# Substitutions in a minibinder designed against a Pseudoxanthomonas DUF4265 domain-containing protein

Target sequence: MSIFEALIRLAFPDETRPLASDCSDVAIYQRIGIHIFPYFGEEETVYVAELTDGAVRQAIRSLDWEQGFHQVIVVREPGVSMETSGSLLPNHGLSVIHEDRTTNATLMAREVPETIPELEAIQLAFIKGGDAWRSVREFYAIKRR

Starting binder sequence: KKKLRVQARFISADFFDADEDEDDDIDEELLDKANEVVEDFLAGLGLSLDDPNIEVRIGPFEDDDGDVLLEYAIKYGNRVAVLYIREEEEE

The predicted pose of the binder on its target:
């Protein structure tokens, strides 16, 4: 059992999670919930179906953002997600990307969060619905086809 | 202003199989600078652009605001890291 799995079990004791190493990104972005990718290049993933403030905070806090390279994808509706990738290492940074695959629109946070509470604020605003997250941070469009 | 930054995400390797003719219009000075910041990013993961287990594709990129200049797709294992190379102001 990896250190990551042990930390996730401490954070989500009531949740059963699959290890979905073969899941395609189409399946990920269509599945409401929280998708956690602990390390770039590793196949281990964690899925949390509960989409609450507590679950989002615990998912983010379960990762050691001071090292490695991680990703957390929060899917609010099929095809509508807010994802965070990276770390707090000086040569990485935390990217925040809103994606709406139903309109093929990708928005990137202009100012990256520099702290975990800043990151949490963005994701918590996102899960409340509507466009509240636009008020927490400026996002700009990336032209994607 | 004149500082490059990486913003990254990674996704399933299912996206890396696109047949891409790389665009040869990329400014060599920009590419040299971008490779510097990408190597610094990869070093944080214990990787290098010279790693034979990495596949890299690079294309020119412009958004509506003109902030993203290049896109790197880096495949390692079952994952693809997409790195957006941005220009941002110093200070």
């Amino acid at each position: 059992m990896s250190i990551f799995e042990a930390l996730i079990r401490l954070a989500f004791p009531d949740e059963t999670r699959p290890l979905a190493s073969d899941c395609s990104d189409v399946a990920i972005y269509q599945r409401i919930g929280i998708h956690i990718f602990p390390y770039f290049g590793e196949e281990e993933t964690v899925y949390v179906a509960e989409l609450t403030d507590g679950a989002v905070r615990q998912a983010i806090r379960s990762l050691d953002w001071e090292q490695g390279f991680h990703q957390v994808i929060v899917v609010r509706e099929p095809g509508v997600s807010m994802e965070t990738s990276g770390s707090l290492l000086p040569n990485h940074g935390l990217s925040v990307i809103h994606e709406d695959r139903t309109t093929n629109a990708t928005l990137m946070a202009r100012e990256v969060p520099e702290t975990i509470p800043e990151l949490e604020a963005i994701q918590l605003a996102f899960i409340k619905g509507g466009d509240a997250w636009r008020s927490v941070r400026e996002f700009y469009a990336i032209k994607r086809r | 202003k004149k500082k490059l930054r990486v913003q990254a995400r990674f996704i399933s390797a299912d996206f890396f199989d696109a047949d891409e003719d790389e665009d040869d219009d990329i400014d060599e000075e920009l590419l040299d600078k971008a490779n510097e910041v990408v190597e610094d990013f990869l070093a944080g993961l214990g990787l290098s652009l010279d790693d034979p287990n990495i596949e890299v594709r690079i294309g020119p990129f412009e958004d509506d605001d003109g902030d993203v200049l290049l896109e790197y797709a880096i495949k390692y294992g079952n994952r693809v890291a997409v790195l957006y190379i941005r220009e941002e102001e110093e200070e």

Binding was never measured; all structures and outcomes described here were computed predictions.

## Asn78→Lys

Asn78→Lys scored level with the starting design, which remained the running best. In a binder loop, Asn78 had packed against and hydrogen-bonded to target Glu43. Lysine found no stable partner despite its complementary charge, and the binder shifted on the target.

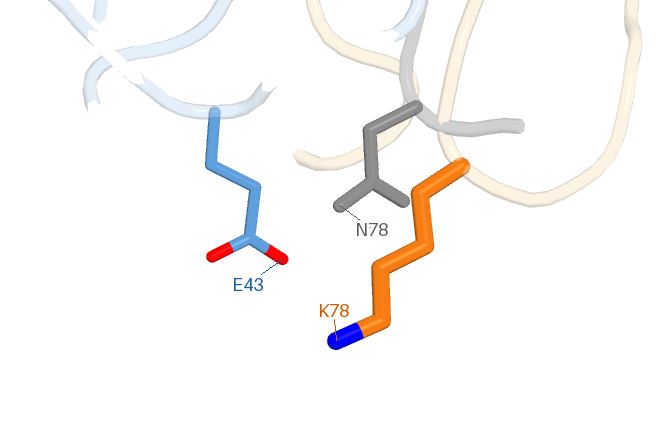
Asn78→Lys beside target Glu43, with the old side chain in gray, the new one in orange and target residues in blue. In every panel, a dashed line is a polar contact in that particular model; the text goes by what most predictions agree on, which may be fewer bonds.

## Asp14→Tyr + Gly44→His

This mutant also left predicted binding essentially unchanged and was set aside. Tyr14, in a loop, rested on target Val26, where aspartate had only grazed Ser24, and His44, in the binder's helix, lay against target Leu89 and His92. Binder Asp40 and Phe41 lost backbone hydrogen bonds to the target, perhaps offsetting the added packing.

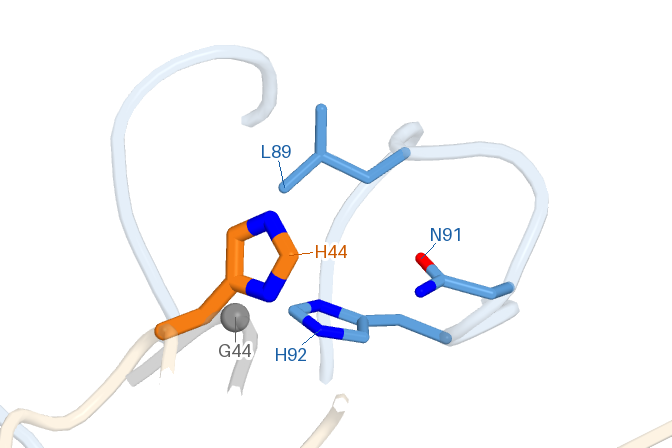
Gly44→His with target Leu89, Asn91 and His92.

## Phe10→Ile + Leu69→Ile

Phe10→Ile + Leu69→Ile scored above the starting design and became the running best. In the binder's first strand, Ile10 gave up contact with target His70 but kept phenylalanine's packing on Phe37, Phe40, Phe69 and Gln71, and its backbone bond to Gln71. In the third strand, Ile69 reached target Ile142, whereas leucine had made no lasting contact.

Binder Pro60 and Glu62 also formed backbone-to-backbone hydrogen bonds with target Arg145 and Lys143, while salt bridges to target Arg110 disappeared. Isoleucine suits strands, and the new pairing may have outweighed those losses, but neither substitution was tested alone.

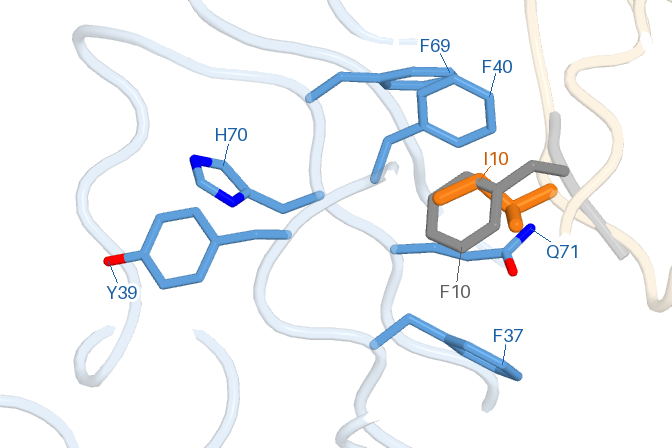
Phe10→Ile among target Phe37, Phe40, Phe69, His70 and Gln71.

## Phe15→Lys + Glu20→Arg

These loop substitutions were predicted to diminish binding and were discarded. Lys15 traded phenylalanine's packing on target Asp25 and Val26 for a salt bridge to Asp25, but lay close to the positive Arg101. Arg20 lost glutamate's salt bridge to target Arg144 and approached Arg145, and binder Pro60 lost its backbone bond to Arg145. Both repulsion and lost packing were plausible causes.

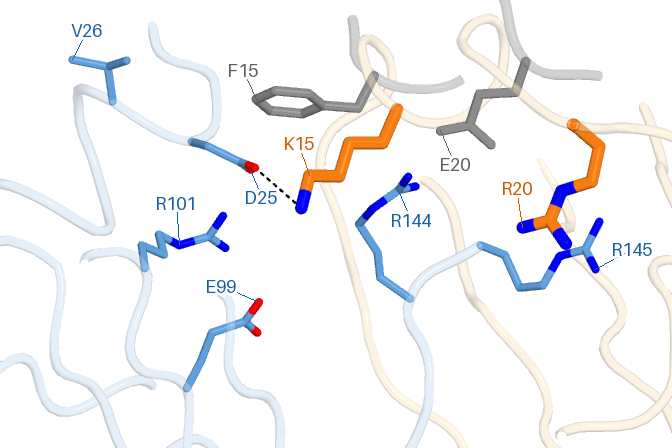
Phe15→Lys + Glu20→Arg with target Asp25, Val26, Arg101, Arg144 and Arg145.

## Arg5→Gln

Arg5→Gln was predicted to boost binding and was carried forward. Like arginine, this first-strand glutamine hydrogen-bonded to the backbone of target Arg110, but it also packed on Val112. Nearby, binder Gln7 gained a bond to the backbone of target Val96. A shorter, neutral side chain may have fitted better beside a target arginine while still donating the hydrogen bond.

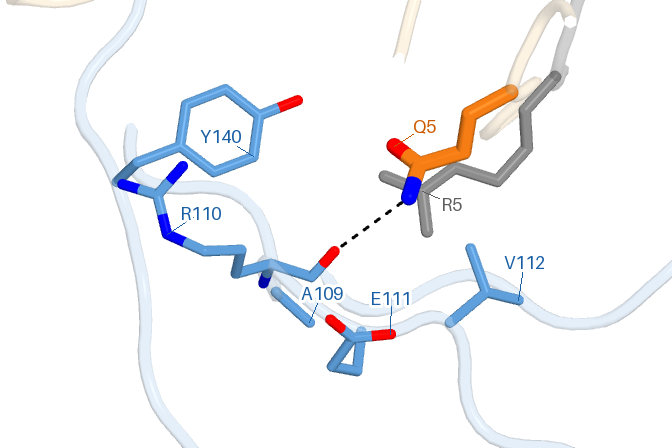
Arg5→Gln beside target Arg110 and Val112.

## Gly44→Glu + Phe61→Trp

This mutant scored above the running best and replaced it. Glycine had scarcely reached the target loop bearing Leu89, Asn91 and His92; Glu44 packed along it and hydrogen-bonded to both the backbone and side chain of Asn91. In the binder's second strand, Trp61 covered target Ile142, Lys143 and Arg144 as phenylalanine had. Its broader ring may have suited their long aliphatic portions, although the gain could not be assigned to either substitution.

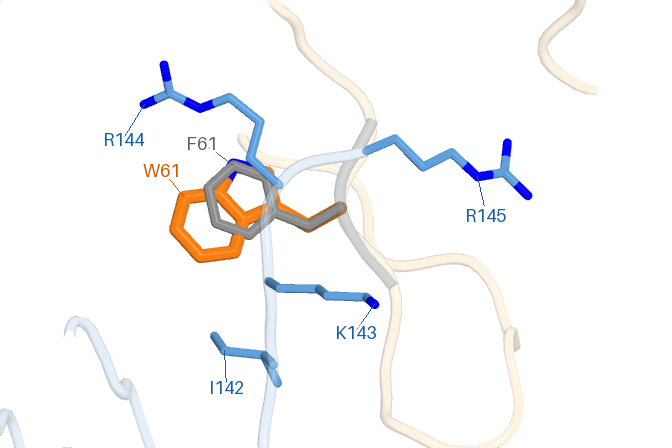
Phe61→Trp against target Ile142, Lys143, Arg144 and Arg145.

## Phe41→Lys

Phe41→Lys scored far below the running best and was dropped. From the binder's helix, the phenylalanine had packed on target Phe69 and His92. Lysine hydrogen-bonded to the backbone of Asn91 and His92 and lay against both, but no longer touched Phe69. Binder Ile10 also lost contact with target Phe37. Polar bonds apparently could not replace a ring at this aromatic patch.

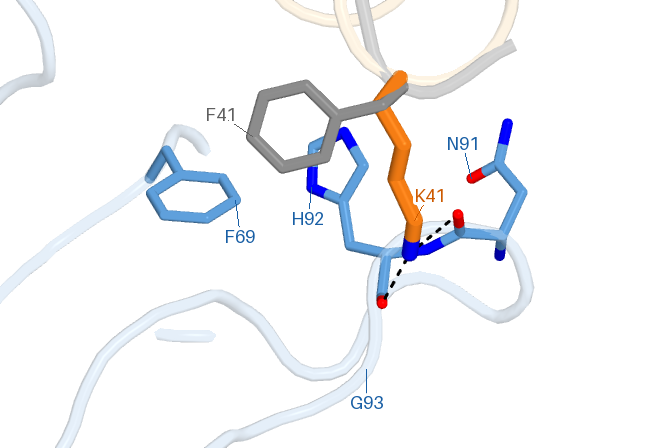
Phe41→Lys with target Phe69, Asn91 and His92.

## Val68→Pro

With Val68→Pro, predicted binding stayed about the same, and valine was retained. Either residue at this third-strand position only brushed target Arg145, which probably explained the indifference. Binder Glu44 lost its bond to the backbone of target Asn91 at no evident cost.

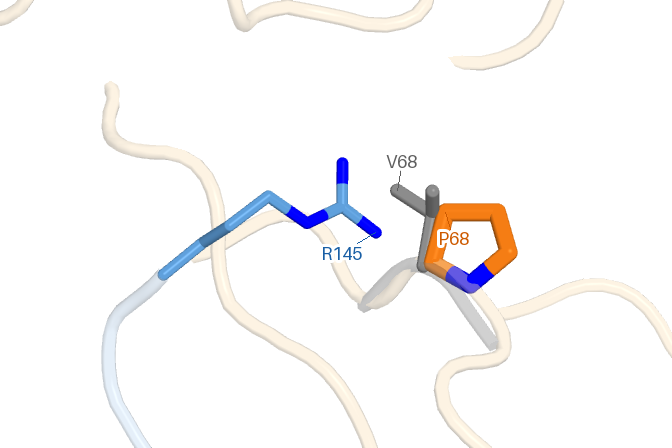
Val68→Pro near target Arg145.

## Phe41→Ala + Glu62→Gln

This pair was predicted to diminish binding sharply and was not kept. Ala41 preserved the backbone bond to target His92 but lost the packing on Phe69 and His92. Gln62, in the second strand, kept its backbone pairing and packing but gave up the salt bridge to target Lys143. Given the result with Lys41, the missing ring was the likelier cause, though the lost charge may have contributed.

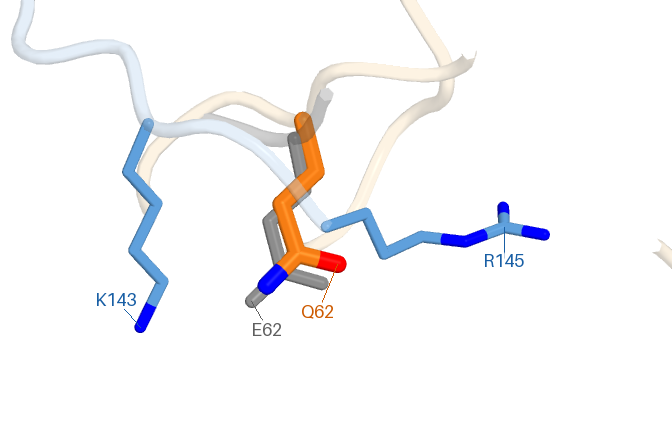
Glu62→Gln beside target Lys143 and Arg145.

## Arg79→Gln + Ala81→Leu

Arg79→Gln + Ala81→Leu, both in the binder's fourth strand, scored above the running best and took its place. Arginine had lain across target Phe37, Phe40 and Glu43 and bonded to the Glu43 backbone. Glutamine stayed on Phe40 and bonded instead to the backbone of Gly41 and Glu42. Leu81 extended alanine's contact with target Phe40 to Phe69. Fuller nonpolar coverage and an amide matched to the loop's backbone could each have helped.

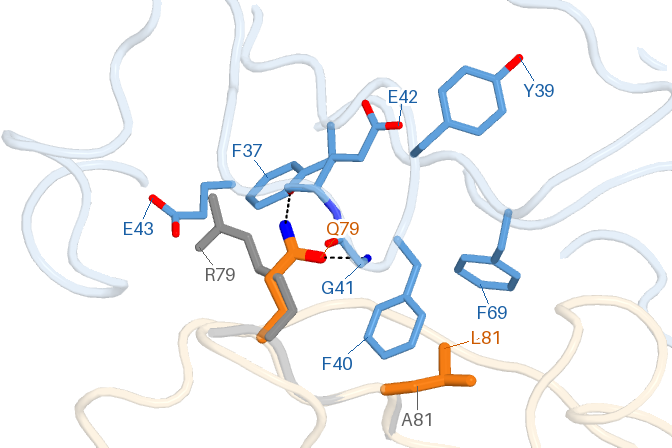
Arg79→Gln + Ala81→Leu with target Phe37, Phe40, Gly41, Glu42, Glu43 and Phe69.

## Glu20→Pro + Gly77→Lys

This mutant scored on a par with the running best, which stood. Pro20 abandoned the salt bridge to target Arg144, while Lys77 bonded to the backbone of target Gly41 from a loop position that had made no consistent contact. The effects either were small or cancelled.

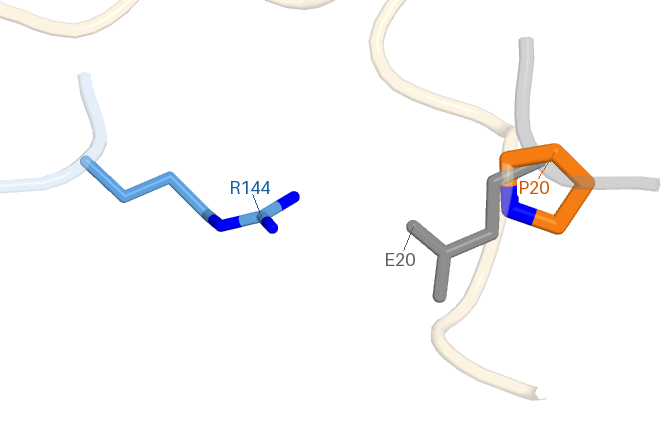
Glu20→Pro near target Arg144.

## Ile11→Arg + Glu20→Pro

Ile11→Arg + Glu20→Pro likewise made little predicted difference and was not adopted. In the first strand, Arg11 turned a glancing contact with target Asp25 into a salt bridge, but came near the like-charged Arg101. Pro20 again removed the bridge to target Arg144. Its tolerance in both mutants suggested that this bridge was dispensable.

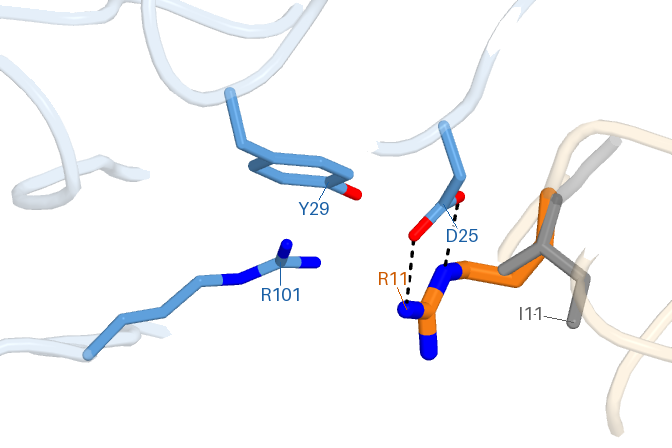
Ile11→Arg with target Asp25, Tyr29 and Arg101.

## Glu44→Ala + Glu71→Asp

These substitutions scored neither above nor below the running best to any clear degree and were left out. Ala44 still touched target Asn91 and His92 but lost Leu89 and the hydrogen bonds to Asn91, while binder Asp40 regained a backbone bond to Asn91. Asp71, in the third strand, lost only a marginal contact with target Arg144. Glutamate at position 44 thus seemed unnecessary, hinting that Trp61 had mattered more in the earlier gain.

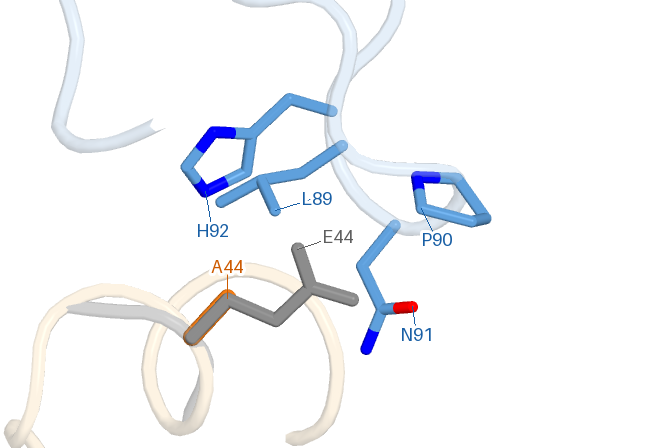
Glu44→Ala with target Leu89, Pro90, Asn91 and His92.

## Glu44→Asp + Ile74→Met

Predicted binding held steady for this mutant, so the running best was unchanged. The shorter Asp44 kept the packing on the target loop and the bond to the Asn91 side chain, but not that to its backbone. Met74, in the third strand, was as peripheral to target Phe40 as isoleucine had been.

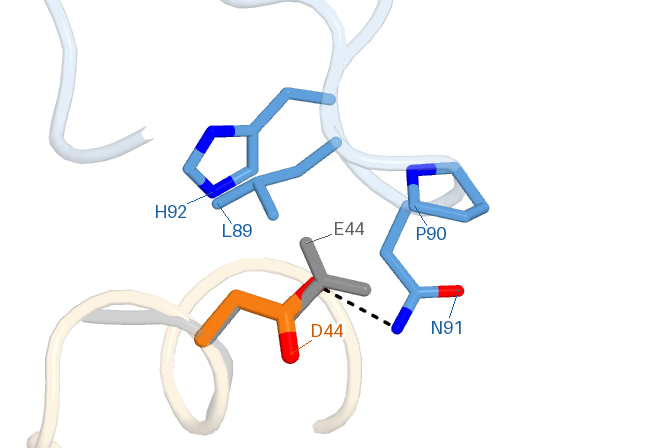
Glu44→Asp with target Leu89, Pro90, Asn91 and His92.

## Val68→Pro

Tested on the running best that now carried Gln79 and Leu81, Val68→Pro again scored about the same and was not retained. Proline, like valine, only skimmed target Arg145, consistent with a position at the rim of the interface.

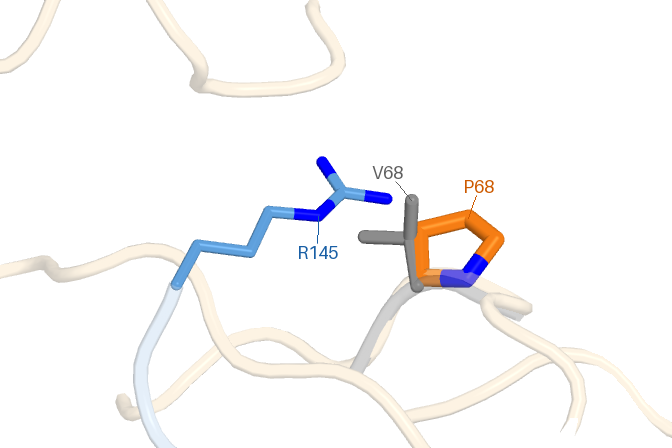
Val68→Pro beside target Arg145.

## Val6→Thr + Ser12→Tyr

This first-strand pair produced no clear change in predicted binding and was not carried forward. Thr6, like valine, made little contact with the target. Tyr12 kept serine's backbone bond to target Asp25 and spread over Cys23, Ser24, Ile28, Phe37 and Thr45, while binder Asn78 lost its bond to target Glu43. The contacts did not explain why so much added packing brought no benefit.

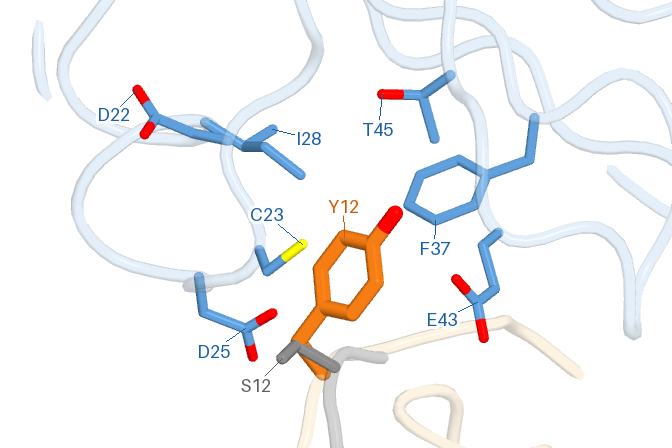
Ser12→Tyr among target Cys23, Asp25, Ile28, Phe37 and Thr45.

## The final design

The best design overall combined Arg5→Gln + Phe10→Ile + Gly44→Glu + Phe61→Trp + Leu69→Ile + Arg79→Gln + Ala81→Leu. It scored far above the starting design, and its interface was predicted with confidence.

Final binder sequence: KKKLQVQARIISADFFDADEDEDDDIDEELLDKANEVVEDFLAELGLSLDDPNIEVRIGPWEDDDGDVILEYAIKYGNQVLVLYIREEEEE

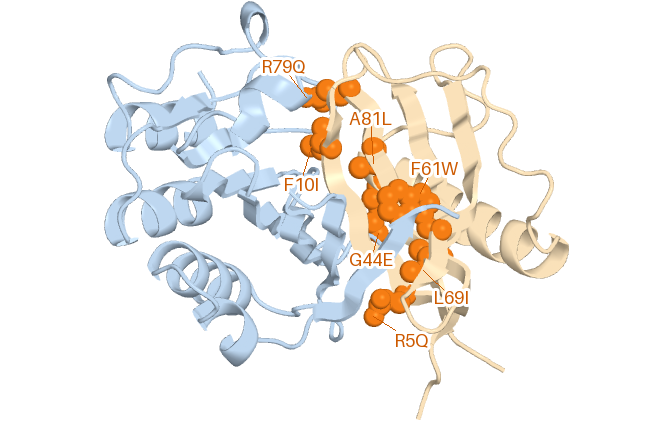
The final complex, with the target in pale blue, the binder in pale orange and side chains that differ from the start as orange spheres.

## What the predictions favored

The predictions favored nonpolar coverage of target Phe37, Phe40 and Phe69, shared among binder Ile10, Phe41, Leu45 and Leu81. The clearest preference was for the ring of Phe41, between target Phe69 and His92. Along target Ile142 to Arg145, the higher-scoring designs paired backbone to backbone through binder Pro60 and Glu62, with a large aromatic at position 61 and isoleucine at 69. Neutral amides suited binder positions 5 and 79, where they bonded to the target's backbone. Of the retained substitutions, only Arg5→Gln was tested alone.

The models argued against a small or charged residue at binder position 41, and against positive charges placed together at 15 and 20, near target Arg101 and Arg145. Binder positions 44 and 68 tolerated change, and neither a salt bridge from position 11 nor extra bulk at 12 brought a predicted gain in the combinations tried.